# Fitting an antibody to a DUF2188 protein

How does one binder satisfy acids, bases and nonpolar side chains all at once? That is the problem posed by this DUF2188 domain-containing protein from Microbacterium, where a partly hydrophobic patch of strands lies between aspartates and a loop rich in histidine and arginine. Every structure and binding outcome here is computed rather than measured.

The target sequence, possibly a single domain: MNITWKQADHDVYVATRDGEYAGFVAVDGASHVLHDRHSRRLGSYPSLSAARSALESFGAPASASAHRPRRSARSRRRPSTARSR

The starting antibody Fv: VH: DVQLQESGPSLVKPSQTLSLTCSVTGDSVTKGIWSWIRKFPGNRLEYMGYVNYVGIPEYNPSLKSRISITRDTSKNQYYLDLNSVTTEDTATYYCANTLKGYWGQGTLVTVSA VL: DIVLTQSPATLSVTPGNSVSLSCRASQSVSDQLHWYQQKSHESPRLLIKYASESVSGIPSRFRGRGRGTRFRLSINSVETEDFGMYFCQQSYGIPYTFGGGTKLEIK

Modelled complex:
């Protein structure tokens, strides 16, 4: 699963996942507030990097964690252990 | 201080398109999630949809075949178009940024022959 | 659609007493539940967002709690300006939905 980011405004970054709108981050001072494609607030983060990593975690398939160049999410899921972060 | 004001017709005939404008002052329509919500007789509220920070809308699926929400950032306005109206679309229509707590005064739209 | 069921439909209270209003979701909405007040001839007013977060300008006697499917709005020591309709709204499932409302009226 590929997430790409584009800056849509000086304080807004938009995510697409596999070519589809996946959400955005709105920056207010030091706060980076992550929203999904349905505008649900997923969390507030101290950096864009942290918010980006969090979106990758929310989007990860439960079984896809064995090994990865990016992205995960959560716990009783089937881990594929080889994957970081 | 932020103000939202709805404008448009108060009477629309069945089968026509209902078109409303929300004029926003004190904040930018590019900064937030800007919604249309309607209240039917009998106090039932319906979330119709919104346009987001980058101009991408999301609609109530029950309306998706006939609703359009757009914005004009140069005028700082956003719009509702609802096609093929019936008397069941009679309601008070609000523009709102609900999580910032901003609401327009509401405008009653009656659909009647 | 996620159905929000508010109870009671009407709540009569003497000013100075405390009340609790209920909102139950037909499936989990996590913390994505918000409370509004609407007085006669006024637009809705946001009271509580994300189940329990305070809103600037709203008196501290309004408090929210809950997560998942069960939510409550408490009003400690109701004042005469508090009478009107109260709605819960979820922003988790599509479409976003409102509850049917609770009318708070003077006893």
């Amino acid at each position: 699963m590929n997430i790409t980011w584009k800056q849509a405004d000086h304080d807004v970054y938009v995510a697409t996942r596999d070519g589809e709108y996946a959400g955005f981050v709105a920056v207010d001072g030091a706060s980076h507030v992550l929203h999904d494609r349905h505008s649900r607030r997923l969390g507030s983060y101290p950096s864009l990097s942290a918010a980006r990593s969090a979106l990758e975690s929310f989007g990860a398939p439960a079984s896809a964690s064995a090994h990865r160049p990016r992205r995960s999410a959560r716990s009783r899921r089937r881990p594929s252990t080889a994957r970081s972060r | 201080d932020v103000q939202l004001q709805e404008s448009g017709p108060s009477l629309v005939k069945p089968s026509q398109t209902l078109s409303l404008t929300c004029s926003v002052t004190g904040d930018s329509v590019t900064k937030g999630i800007w919604s249309w919500i309607r209240k039917f007789p009998g106090n039932r509220l319906e979330y119709m949809g919104y346009v987001n920070y980058v101009g991408i809308p999301e609609y109530n699926p029950s309306l998706k075949s006939r609703i359009s929400i757009t914005r004009d950032t140069s005028k700082n306005q956003y719009y509702l178009d609802l096609n093929s109206v019936t008397t069941e679309d009679t309601a008070t229509y609000y523009c709102a940024n609900t999580l910032k707590g901003y609401w327009g005064q509401g405008t009653l739209v009656t659909v009647s022959a | 659609d996620i159905v929000l069921t508010q109870s009671p439909a009407t709540l009569s209270v003497t000013p100075g007493n405390s009340v609790s209003l209920s909102c139950r979701a037909s499936q989990s909405v996590s913390d994505q539940l918000h409370w509004y007040q609407q007085k006669s001839h006024e637009s809705p007013r946001l009271l509580i967002k994300y189940a329990s977060e305070s809103v600037s300008g709203i008196p501290s006697r309004f408090r929210g709690r809950g997560r998942g499917t069960r939510f409550r709005l408490s009003i400690n020591s109701v004042e005469t300006e508090d009478f009107g309709m109260y709605f819960c709204q979820q922003s988790y499932g599509i479409p976003y939905t409102f509850g049917g409302g609770t009318k708070l009226e003077i006893k």

Numbering runs sequentially along each chain. Antibody residues are marked heavy or light, and all others belong to the target. Each mutant is compared with the baseline, the best design so far.

## Around His38, Ser39 and Arg40

Light Tyr96 hydrogen-bonds to the backbone of the target's His38. Does swapping tyrosine 96 to lysine favour binding or disfavour it? The prediction favours it, and this mutant becomes the baseline. The lysine only grazes His38, but the antibody shifts so that heavy Asn52 reaches Phe24 and hydrogen-bonds to Ser39. The gain may come from that reseating.

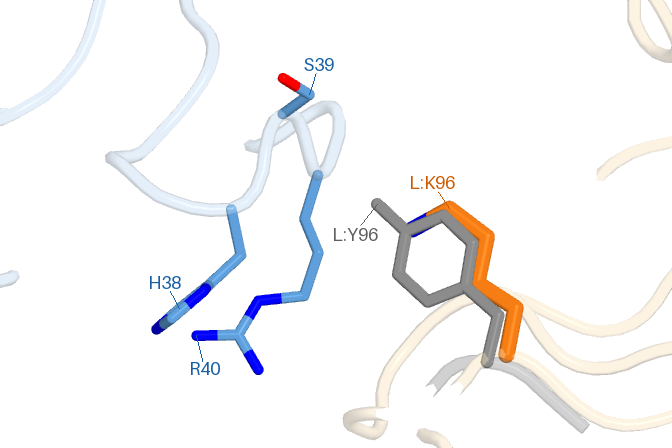
Light tyrosine 96 to lysine beside His38, Ser39 and Arg40, with the old side chain gray, the new one orange and target residues blue. Each close-up shows one of several predicted models, with close polar atoms joined by dashes; some don't hold up in repeat predictions, and the text doesn't count them.

Light Tyr92 rests against Arg40 and hydrogen-bonds to it through its own backbone. Swap tyrosine 92 to lysine: which binds more tightly, mutant or baseline? They look equivalent in the prediction, so the baseline stays. The backbone bond survives without the packing, suggesting that the ring adds little.

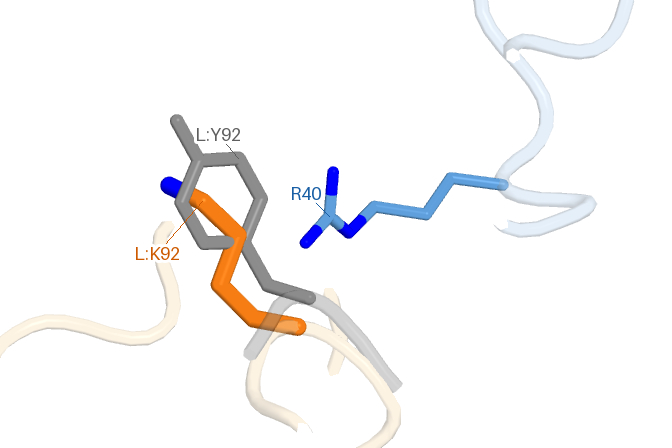
Light tyrosine 92 to lysine, with Arg40.

Heavy Ile33 sits against Ser39. If we change isoleucine 33 to serine, do we lose affinity? Yes, predicted affinity falls. The serine hardly reaches Ser39, and heavy Asn52 loses its contacts with Phe24 and Ser39. Isoleucine's bulk probably supports that arrangement.

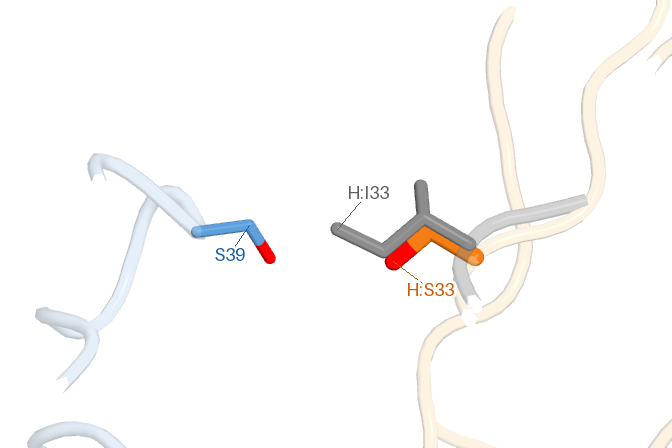
Heavy isoleucine 33 to serine near Ser39, with the old binder overlaid on the new pose.

## The strands and the charges beside them

Heavy Tyr53 covers Val12, Phe24 and Ala26, while heavy Val54 touches Val14. With tyrosine 53 to aspartate and valine 54 to serine, should we expect to keep, gain or lose binding? We are likely to lose some. The aspartate still meets Val12 and Phe24, but the serine merely brushes the patch. Polar groups probably suit this greasy surface poorly, though neither swap is tested alone.

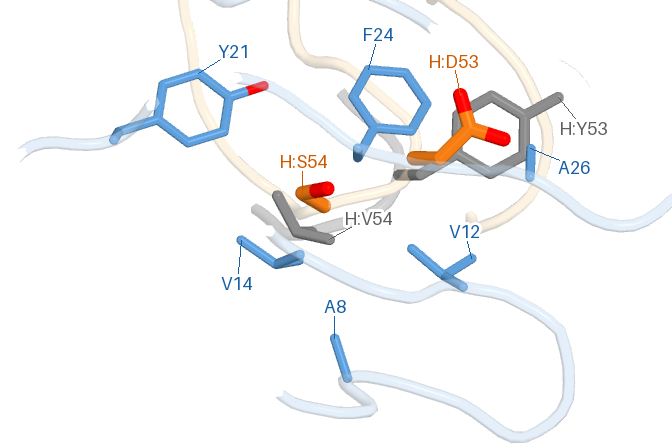
Heavy tyrosine 53 to aspartate and valine 54 to serine, with target residues including Val12, Val14, Phe24 and Ala26.

Light Glu53 forms a salt bridge with Arg41. Would glutamate 53 to serine tighten or loosen the grip? It is predicted to loosen it. Short and uncharged, serine makes no lasting contact, so the missing charge pair is the likely cost.

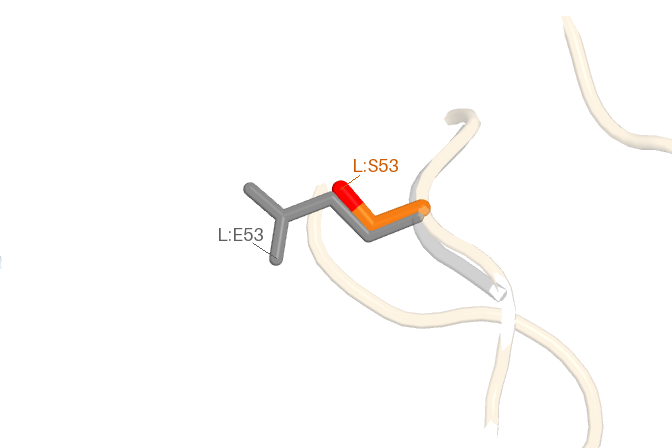
Light glutamate 53 to serine, with the old binder overlaid on the new pose and no target residue near enough to draw.

Heavy Thr30 grazes Asp9, and heavy Lys100 has no stable contact. Does pairing threonine 30 to arginine with lysine 100 to arginine favour binding? Yes, by prediction, and both swaps join the baseline. Heavy Arg30 lies against Asp9, forms salt bridges with Asp9 and Asp11, and hydrogen-bonds to His10. Heavy Val54 also picks up Phe24, while heavy Arg100 finds no steady partner. Charge matching is a plausible reason, although the two swaps cannot be separated.

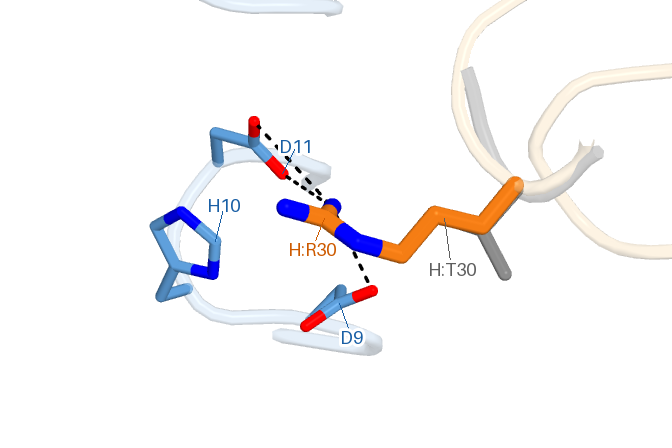
Heavy threonine 30 to arginine, with Asp9, His10 and Asp11.

Heavy Asn52 hydrogen-bonds to Tyr21 and Ser39 and touches Phe24; light Tyr92 has its backbone bond to Arg40. Combine asparagine 52 to tryptophan with tyrosine 92 to arginine: which binds more tightly? The baseline, by a wide predicted margin. Tryptophan contacts Val14, Tyr21 and Phe24 but makes neither hydrogen bond, and heavy Arg30 and Val54 lose contacts too. Light Arg92 keeps the backbone bond but brings like charge close to Arg40. Either swap could hurt, though lysine's tolerance at light 92 casts suspicion on the tryptophan.

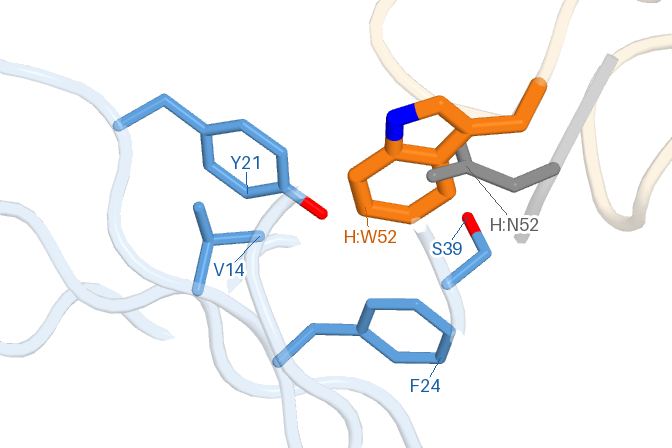
Heavy asparagine 52 to tryptophan, with Val14, Tyr21, Phe24 and Ser39.

Heavy Arg30 engages Asp9, His10 and Asp11, and heavy Val54 touches Val14 and Phe24. If we make arginine 30 to threonine and valine 54 to isoleucine, do we lose affinity? Yes, computed affinity falls steeply. Threonine only skims Asp9, isoleucine trades Phe24 for Tyr21, and heavy Asn52 lets go of Phe24 and Ser39. Lost charge and added bulk may both contribute.

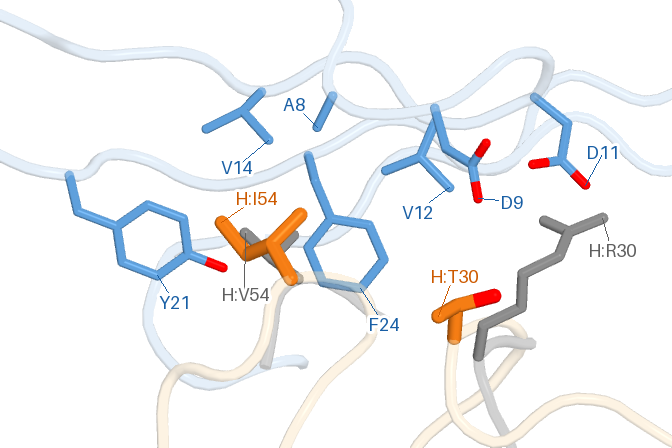
Heavy arginine 30 to threonine and valine 54 to isoleucine, with target residues including Asp9, Asp11, Val14, Tyr21 and Phe24.

## The loop from His38 to Arg41

Heavy Tyr50 leans on Ser39 and hydrogen-bonds to it and to the His38 backbone; light Ser91 scarcely meets Arg40. What should we expect from tyrosine 50 to leucine with serine 91 to tyrosine? Binding is likely to weaken. Light Tyr91 now packs against Arg40, and heavy Leu50 still touches Ser39, but both hydrogen bonds vanish and heavy Val54 leaves Phe24. The new packing apparently cannot make up for these losses.

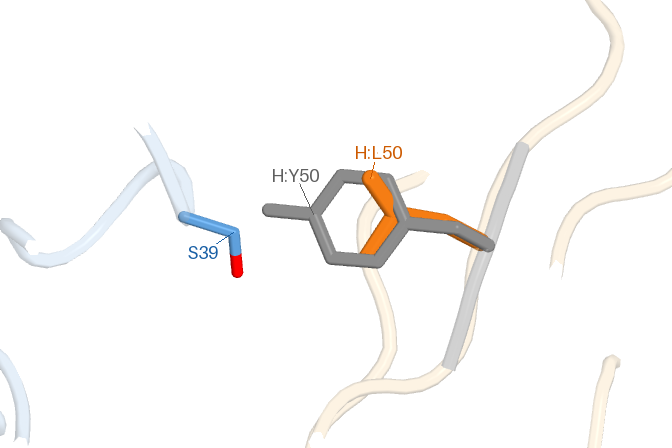
Heavy tyrosine 50 to leucine near Ser39, with the old binder overlaid on the new pose.

Heavy Glu58 lies against His38 and hydrogen-bonds to it, while light Glu53 pairs with Arg41. Would glutamate 58 to serine plus glutamate 53 to tyrosine tighten or loosen the grip? Loosen it, the model predicts. Neither replacement holds a contact, and light Tyr50 slips off Arg41. Both acids probably help anchor this loop.

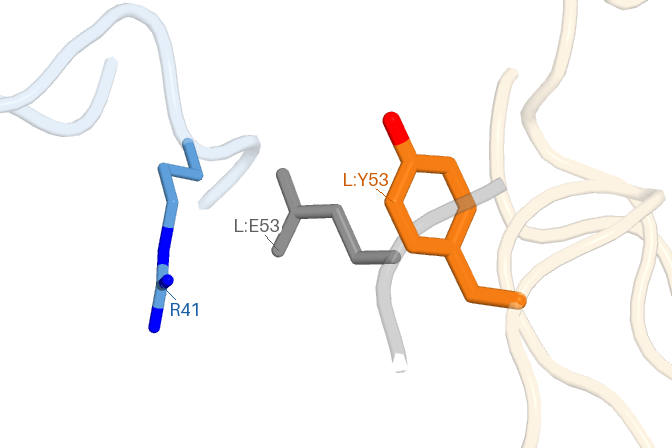
Light glutamate 53 to tyrosine, with Arg41.

## The hydrophobic patch and His38

Heavy Gly32 makes no steady contact, and heavy Tyr53 spans Val12, Phe24 and Ala26. Do glycine 32 to glutamine and tyrosine 53 to proline together favour binding or disfavour it? They are predicted to favour it, and both enter the baseline. Proline keeps Val12 and Phe24, while glutamine has no regular partner. As the antibody resettles, heavy Arg100 gains a salt bridge with Asp28, and heavy Arg30 gives up its Asp11 bridge and its packing on Asp9. These contacts do not clearly explain the gain; both swaps may restrict the flexibility of the heavy loops.

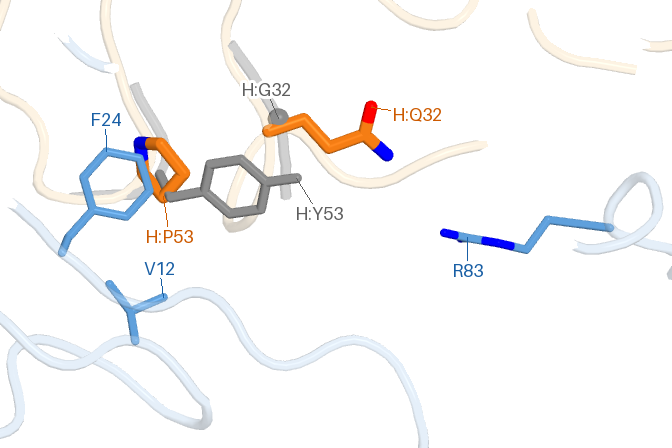
Heavy glycine 32 to glutamine and tyrosine 53 to proline, with Val12, Phe24 and Arg83 and the old binder overlaid on the new pose.

Heavy Glu58 still packs against His38 and hydrogen-bonds to it. Swap glutamate 58 to aspartate: which binds more tightly? The baseline is predicted to, by far. Aspartate keeps the charge but, one carbon shorter, hardly reaches His38. Length seems essential, even though heavy Arg30 regains its packing on Asp9.

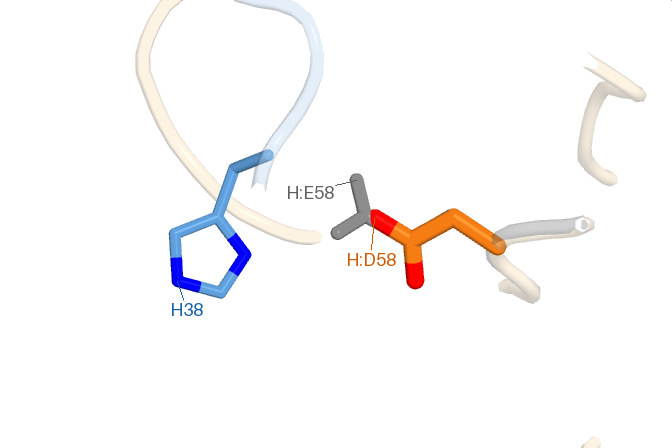
Heavy glutamate 58 to aspartate near His38, with the old binder overlaid on the new pose.

Light Ile94 also rests on His38. If we change isoleucine 94 to proline, do we lose affinity? No, predicted affinity is about the same, and the baseline stays. Proline preserves the contact, so a compact nonpolar side chain seems sufficient.

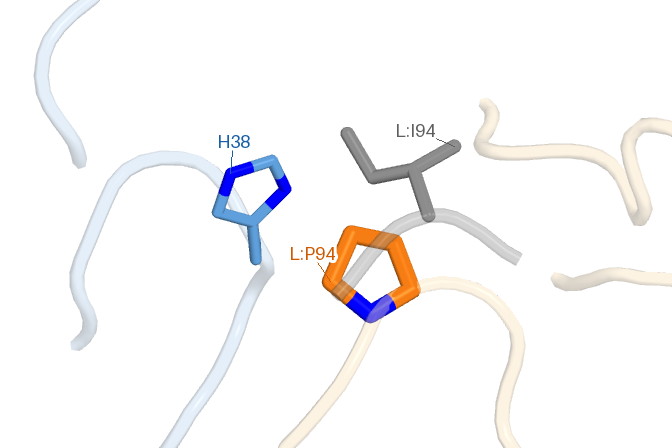
Light isoleucine 94 to proline, with His38.

At that same contact with His38, is light isoleucine 94 to tryptophan expected to keep, gain or lose binding? It is likely to lose a great deal. Tryptophan holds no steady contact, and the salt bridges to Asp28 and Arg41 disappear, although heavy Ile33 meets Arg85. The large ring probably cannot fit and displaces the antibody.

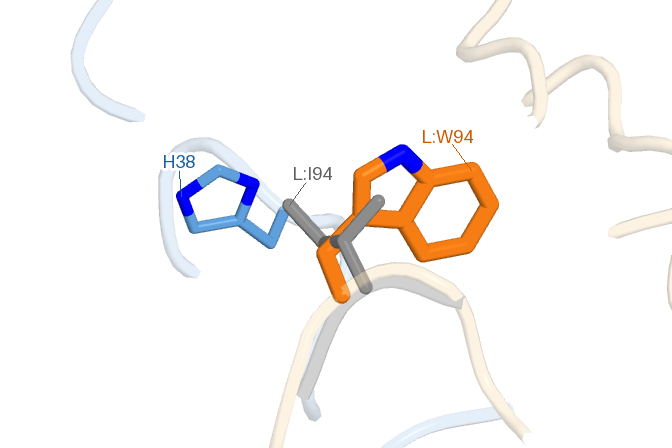
Light isoleucine 94 to tryptophan, with His38.

Heavy Val54 nestles against Val14 and Phe24. Would valine 54 to leucine tighten or loosen the grip? It is predicted to loosen it greatly. Like isoleucine, leucine trades Phe24 for Tyr21, and heavy Asn52 again loses Phe24 and Ser39, though heavy Ile33 gains contact with both. Even one extra carbon seems to upset the fit.

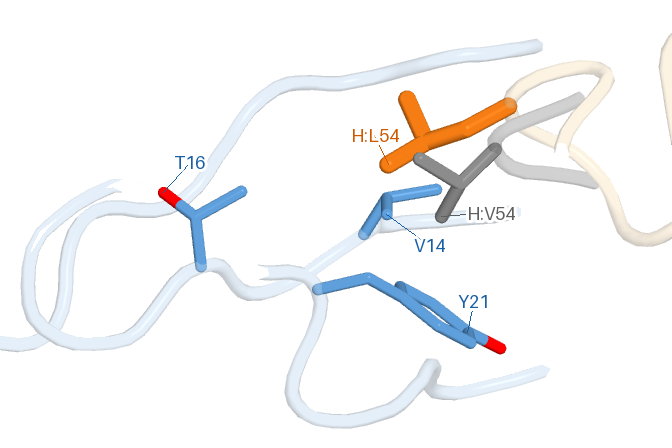
Heavy valine 54 to leucine, with Val14, Thr16 and Tyr21 and the old binder overlaid on the new pose.

## What the target wants

The best design carries light Lys96 and heavy Arg30, Gln32, Pro53 and Arg100. It is predicted to bind far better than the start, with a confidently modelled interface.

Its sequence: VH: DVQLQESGPSLVKPSQTLSLTCSVTGDSVRKQIWSWIRKFPGNRLEYMGYVNPVGIPEYNPSLKSRISITRDTSKNQYYLDLNSVTTEDTATYYCANTLRGYWGQGTLVTVSA VL: DIVLTQSPATLSVTPGNSVSLSCRASQSVSDQLHWYQQKSHESPRLLIKYASESVSGIPSRFRGRGRGTRFRLSINSVETEDFGMYFCQQSYGIPKTFGGGTKLEIK

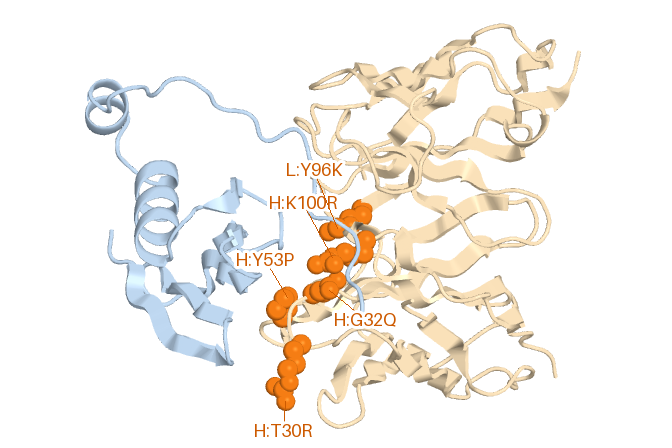
The final complex, with the target pale blue, the binder pale orange and side chains that differ from the start as orange spheres.

The predictions favour complementary charges: heavy Arg30, Lys31 and Arg100 facing Asp9, Asp11 and Asp28 respectively, and light Glu53 facing Arg41. On the strands, they favour compact nonpolar residues, heavy Pro53 and Val54, against Val12, Val14 and Phe24, with heavy Ile56 on Tyr21.

Around His38 and Ser39, they favour hydrogen bonds from heavy Tyr50, Asn52 and the full-length Glu58, supported by isoleucine at heavy 33 and isoleucine or proline at light 94. Light 92 works through its backbone and accepts tyrosine or lysine.

They disfavour shortening or neutralising the glutamates, shrinking heavy 33, and adding bulk at heavy 54 or light 94. In combined swaps, polar residues on the hydrophobic patch and the loss of hydrogen bonds at heavy 50 or 52 also fare poorly.